A nanobody against a YaeB-family methyltransferase

A cysteine on an exposed strand marks this site, with a loop on one side and neighbouring strands carrying polar and charged side chains on the other. The target is a putative YaeB-family methyltransferase from Pseudoramibacter alactolyticus, or possibly one domain of it, and the binder is a nanobody. Every structure here is computed, and every effect on binding is a model's judgement of the interface, not a measurement.

The target sequence is: MTTITCQPIGIIRTAFTSRENTPRGVAAQNACGVIQMDPQYREAMADMHPGERYLVLFYFDRAKGFAQTVPIHGDGPMTGLFSTRAPNRPNPIGLTAITVESITDTQIAFRGADMMDGTPVLDIKPL

The starting nanobody is: DVQLVESGGGLVQPGGSLRLSCAASESVLSKLNLAWYRQGPGEQRELVAVIIVSGWSNYADSVKGRFTISRDNAKNMVYLLMSNLRPEDTAVYYCNRLGEDPWGQGTQVTVSS

Structure prediction before any mutation:
């Protein structure tokens, strides 16, 4: 068996319910969100503090299929998929740096939200 | 458990305005991340606005520019100011801790000519 299975550790909560209204890049710097952590990981959150930066790994649960090359900016040269952050990929894992704003019990409030509401969180690492 | 109670709903004409209020059973709203949700008949609940403890907020595209979420910590209140209302804004509106149980009974907003 060659399949790897991940268990989500939390869920993203934002007001962004479609890809079109989800901010990206610089626009996301001021977008807020909350990670609702599964309570079983409360102790794992213990050393996270406001102002610190973390890398959030999440799953593009709406991504379908992939191509091995994609056009940069829609009309640019075809670029190999792994030199891009395109969400349609063999394993649609997203990766975003966030700034922690507050931690309240199992909720991590943050800035840098470029994720749709309901996006599963796979892992969190310090930046 | 903190109980959240919604109020301020009513019948309004298209283009009108309403301000919804969210009160807590305890003086703890300054410590909570909160959102307004809405649910139309036969529809799933939809998140429309979020405010986090630090005061940052964001909005669903369908209400951006028309709705404003705000927090008054001195009054222990969170508000949703709704302007330029449309018939599609008709729903029961809920104030909630980003999807956490329990949910309040909500407040009905009806936009009809």

Numbering is sequential along each chain, with no antibody scheme. The nanobody's CDR2 lies over target Cys32, Glu101 and Arg111, while CDR1 and CDR3 meet Val34 and Gln107. Framework residues Leu47 and Asp61 rest against target Thr14, Ala15 and Asn21. Each design is compared with the parent sequence, meaning the best one so far.

The first design changes Val50 to Asp in CDR2, and predicted affinity falls sharply. The valine only grazes target Thr14 and Ala15, yet the variant has no reliable pose. A carboxylate may be costly to shield from water here.

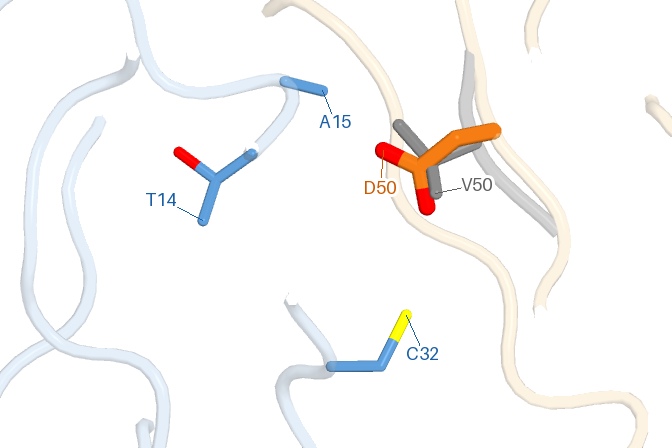
Val50 to Asp on the parent pose near target Thr14, Ala15 and Cys32, with the old side chain gray, the new one orange and target residues blue. Dashes in these pictures mark polar contacts in a single prediction; the description keeps to bonds found in a majority of the models.

With Glu100 to His in CDR3, computed binding goes down. The glutamate hydrogen bonds to target Gln36, and the model cannot place the histidine variant with confidence. The shorter, mostly neutral ring may be a poorer partner for that amide.

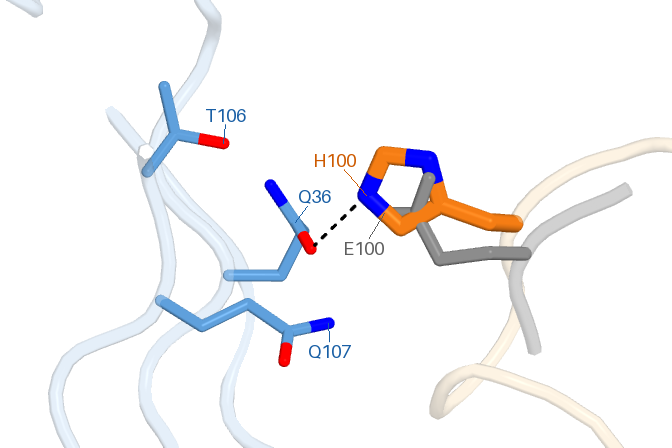
Glu100 to His, with target Gln36, Thr106 and Gln107.

Ser57 to Thr and Tyr59 to Ile, both in CDR2, together leave predicted affinity about level. Position 57 brushes target Cys32 before and after. Tyr59 skims Ala15 and Phe16, the isoleucine only Ala15, and binder Glu100 gains a hydrogen bond to Gln107. Both mutated positions look peripheral, and the parent sequence stands.

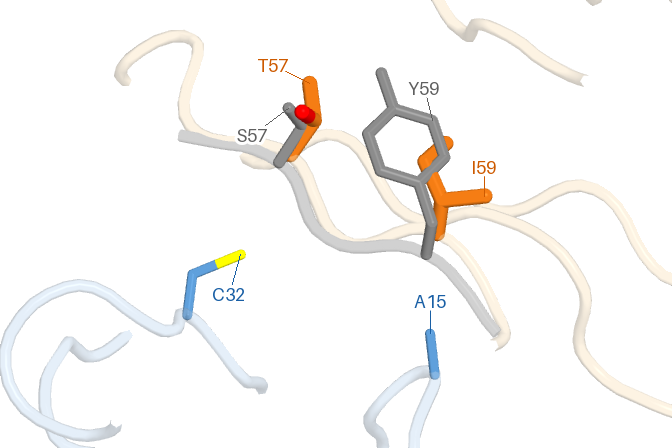
Ser57 to Thr and Tyr59 to Ile, with target Ala15 and Cys32.

Changing Asn58 to Lys in CDR2 has a strongly negative predicted effect. The asparagine rests against target Phe16 and hydrogen bonds to the backbone of Ala15 and Cys32. Lysine gives no dependable pose, probably because a long, positive side chain cannot reproduce that close fit to the main chain.

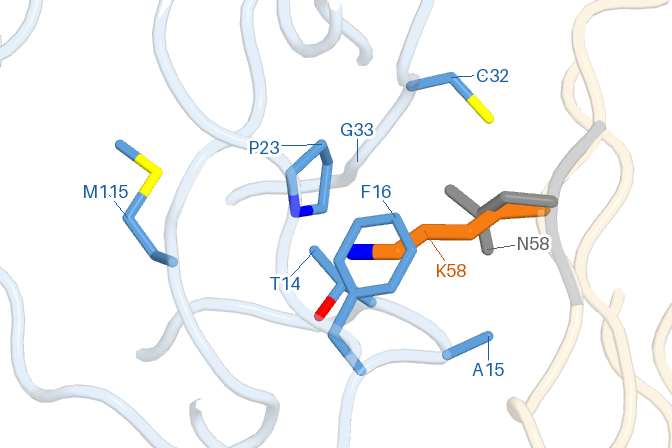
Asn58 to Lys on the parent pose, with target Ala15, Phe16 and Cys32 among the surrounding residues.

The design pairing Asn33 to Asp in CDR1 with Leu98 to Ile in CDR3 comes out far behind in the prediction. Asn33 lies against target Val34 and hydrogen bonds to Gln107, while Leu98 covers Arg13 and Val34 and bonds to Arg13 through the backbone. No convincing complex emerges, and this design cannot separate the added charge from the altered branching.

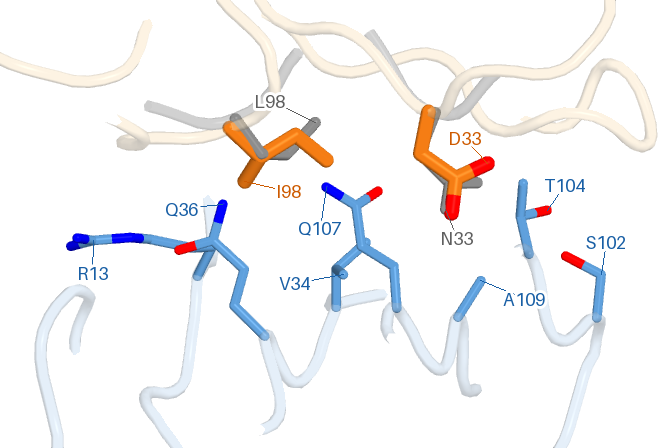
Asn33 to Asp and Leu98 to Ile, with target Arg13, Val34 and Gln107 among their neighbours.

Leu98 to Trp makes the nanobody much less likely to bind, by the model. The leucine fits against target Arg13 and Val34, whereas tryptophan leaves the pose uncertain. The indole is presumably too bulky for that space.

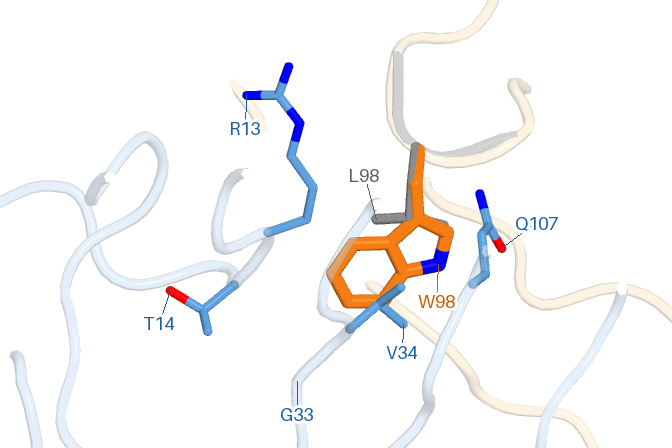
Leu98 to Trp on the parent pose, near target Arg13, Val34 and Gln107.

With Arg97 to Asn and Leu98 to Met, both in CDR3, predicted affinity rises. Asn97 keeps the arginine's backbone hydrogen bond to target Gln107 and adds a side-chain bond to it. Met98 gives up the backbone bond to Arg13 but still covers Arg13 and Val34, and now reaches Gln107. Elsewhere, binder Asn58 loses its bond to Ala15, and Glu100 its bond to Gln36. A closer fit around Gln107 may outweigh these losses, though neither mutation can be credited alone. Both enter the parent sequence.

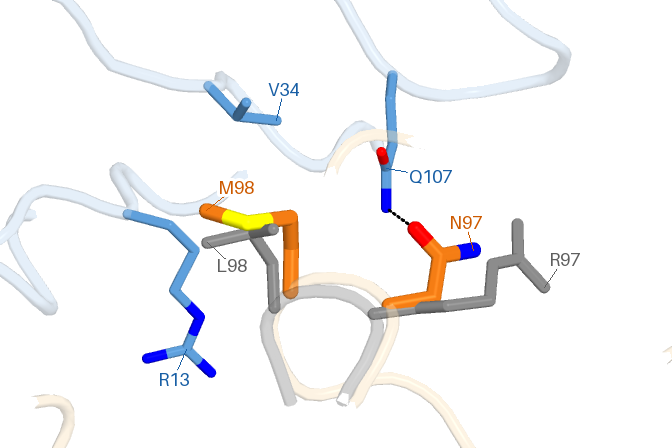
Arg97 to Asn and Leu98 to Met, with target Arg13, Val34 and Gln107.

For Met98 to Phe, the predicted effect is negative. The ring still lies on target Arg13 and Val34 but misses Gln107, and binder Glu100 no longer rests against Gln36. A flexible chain seems to follow this surface better than a rigid aromatic.

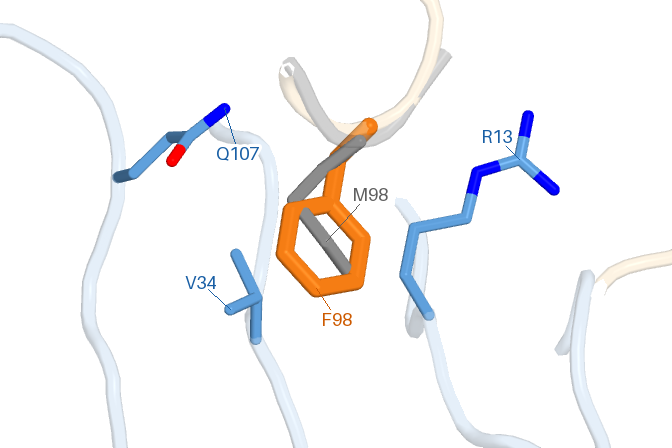
Met98 to Phe, with target Arg13, Val34 and Gln107.

Asn58 to Met comes out behind in the prediction. In this parent sequence the asparagine touches target Phe16, Ala31 and Cys32 and bonds to the Cys32 backbone. Methionine touches Thr14 and Cys32 without that bond, while binder Asn33 loses contact with Val34 and Ile52 with Cys32. Losing the polar anchor appears to loosen the surrounding interface.

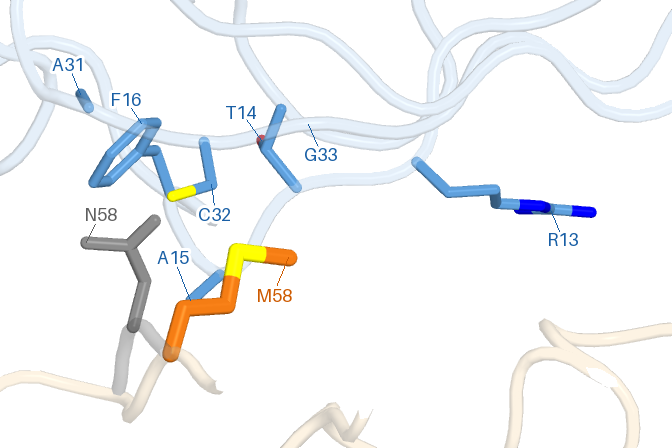
Asn58 to Met, with target Thr14, Phe16, Ala31 and Cys32 among the nearby residues.

Combining Asn58 to Leu with Met98 to Gln sends computed binding steeply down, with no trustworthy pose. Leucine has no polar group for the target's Cys32 backbone, and glutamine puts an amide where methionine covers Arg13, Val34 and Gln107. Either could be responsible.

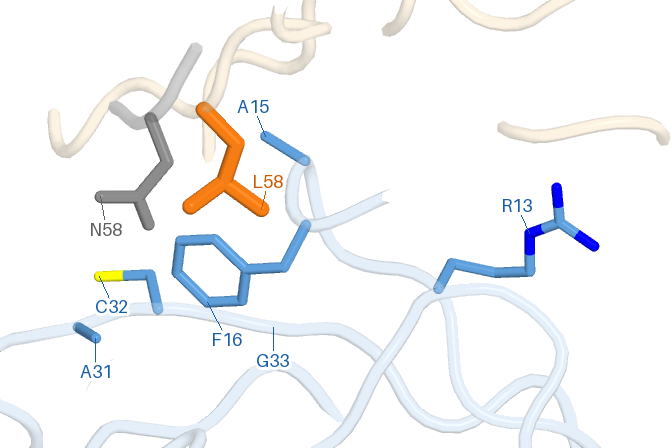
Asn58 to Leu, with target Phe16, Ala31 and Cys32 among its neighbours.

Asn33 to Asp, now on its own, causes a large fall in predicted affinity. The model no longer settles on a pose. Aspartate has much the same shape, so the likely trouble is a charge against target Val34, or the loss of an amide that can donate a hydrogen bond to Gln107. This mutation could account for the earlier result with Leu98 to Ile, leaving the isoleucine's own effect unknown.

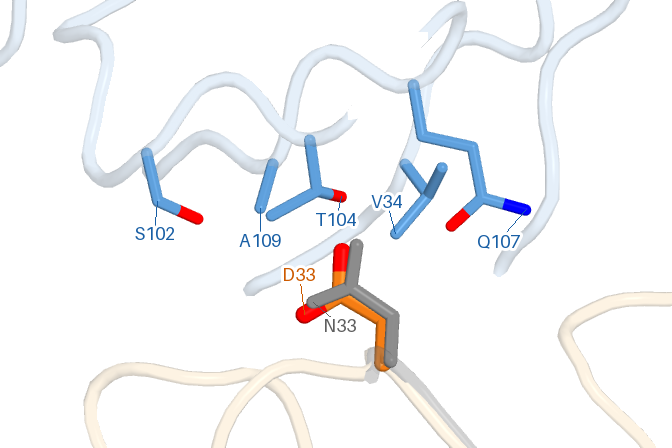
Asn33 to Asp on the parent pose, near target Val34, Thr104 and Gln107.

Met98 to Asp lands far behind in the prediction, with the pose unresolved. Target Arg13 might seem to invite an acid, but the methionine also covers Val34 and Gln107. A short carboxylate is probably a poor substitute for that nonpolar packing.

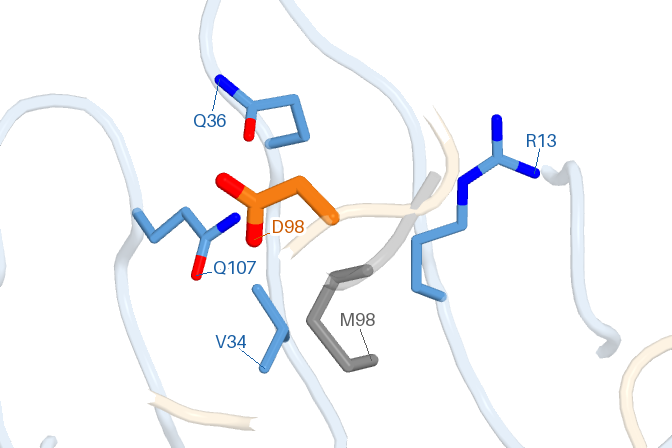
Met98 to Asp on the parent pose, with target Arg13, Val34, Gln36 and Gln107.

After Asn58 to Ile, the nanobody is far less likely to bind, by the model, and has no credible placement. The isoleucine side chain cannot hydrogen bond to the target's Cys32 backbone, and its branching may crowd the space beside Phe16 and Ala31.

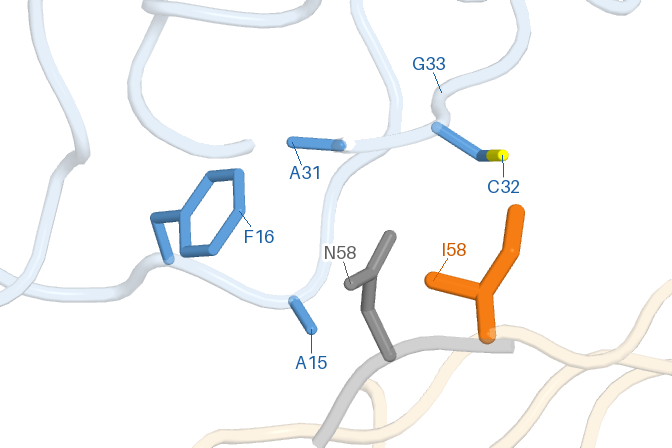
Asn58 to Ile, with target Ala15, Phe16, Ala31, Cys32 and Gly33.

Trp56 to Leu in CDR2 raises computed binding. The tryptophan lies across target Asn30, Cys32 and Arg111. Leucine keeps Cys32 and Arg111, and trades Asn30 for Glu101. The smaller side chain may settle more closely onto the strands, against the cysteine and the aliphatic stems of the charged residues. Leu56 joins the parent sequence.

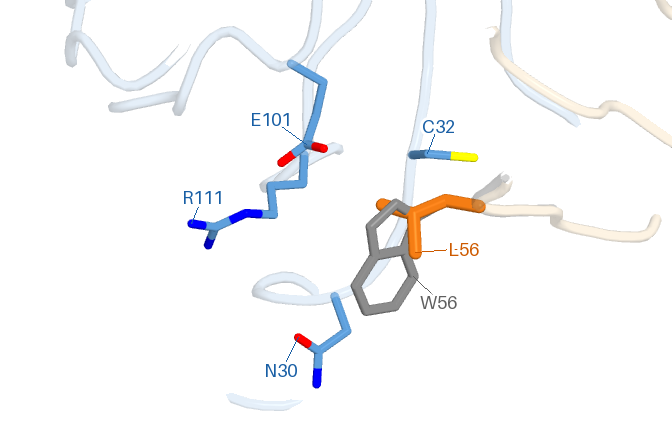
Trp56 to Leu, with target Asn30, Cys32, Glu101 and Arg111.

For Asn58 to Asp, the predicted effect is positive. Aspartate keeps the contacts with target Phe16 and Cys32 and the hydrogen bond to the Cys32 backbone, dropping the contact with Ala31. No new contact explains the gain, although a carboxylate of the same size could be a stronger acceptor for a backbone NH. Asp58 is carried forward.

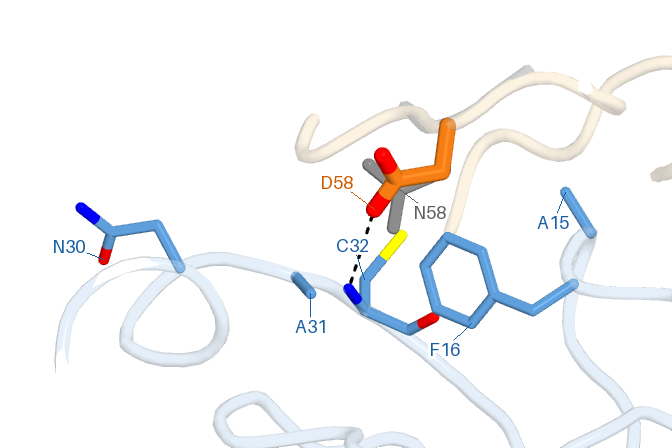
Asn58 to Asp, with target Ala15, Phe16, Asn30, Ala31 and Cys32.

When Asn33 to Leu is combined with Asp58 to Asn, predicted affinity drops heavily and no firm pose remains. Position 58 merely returns to the previous parent's residue, which holds target Cys32 well enough, so most of the loss probably comes from position 33. Leucine might suit target Val34, but it cannot make the hydrogen bond to Gln107.

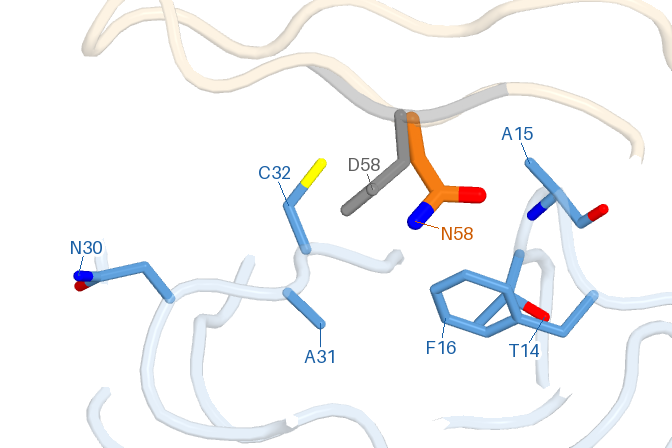
Asp58 to Asn on the parent pose, near target Ala15, Phe16 and Cys32.

The best design overall carries Trp56 to Leu, Asn58 to Asp, Arg97 to Asn and Leu98 to Met. It comes out far ahead of the starting nanobody in the prediction, with a confidently modelled interface.

Its sequence is: DVQLVESGGGLVQPGGSLRLSCAASESVLSKLNLAWYRQGPGEQRELVAVIIVSGLSDYADSVKGRFTISRDNAKNMVYLLMSNLRPEDTAVYYCNNMGEDPWGQGTQVTVSS

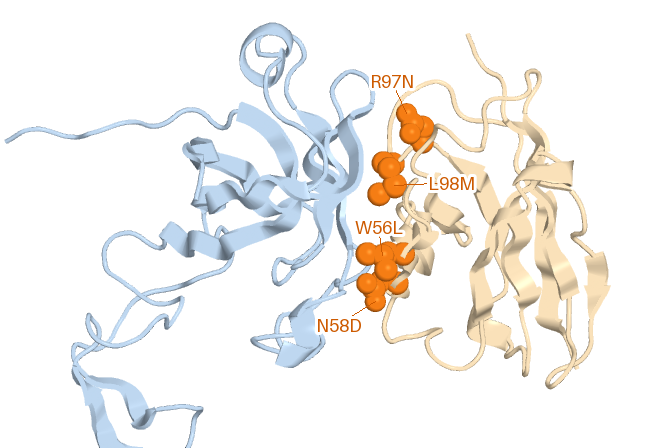
The whole final complex, with the target pale blue, the binder pale orange and side chains that differ from the start as orange spheres.

Against this target, the predictions favor a short hydrogen-bonding side chain at binder position 58, facing the target's Cys32 backbone, with Asp ahead of Asn. They favor a neutral amide at 33 and the pairing of Asn97 with a flexible, nonpolar Met98, which together surround target Gln107 and cover Val34 and Arg13. At 56, leucine is preferred to tryptophan, sitting with binder Ile52 against target Cys32 and Glu101 while binder Ser54 hydrogen bonds to that glutamate. Glu100 is best kept beside target Gln36, and binder positions 57 and 59 appear more tolerant. The predictions argue against lysine or hydrophobic residues at 58, aromatics at 98, histidine at 100, aspartate at 33, 50 or 98, and probably leucine at 33.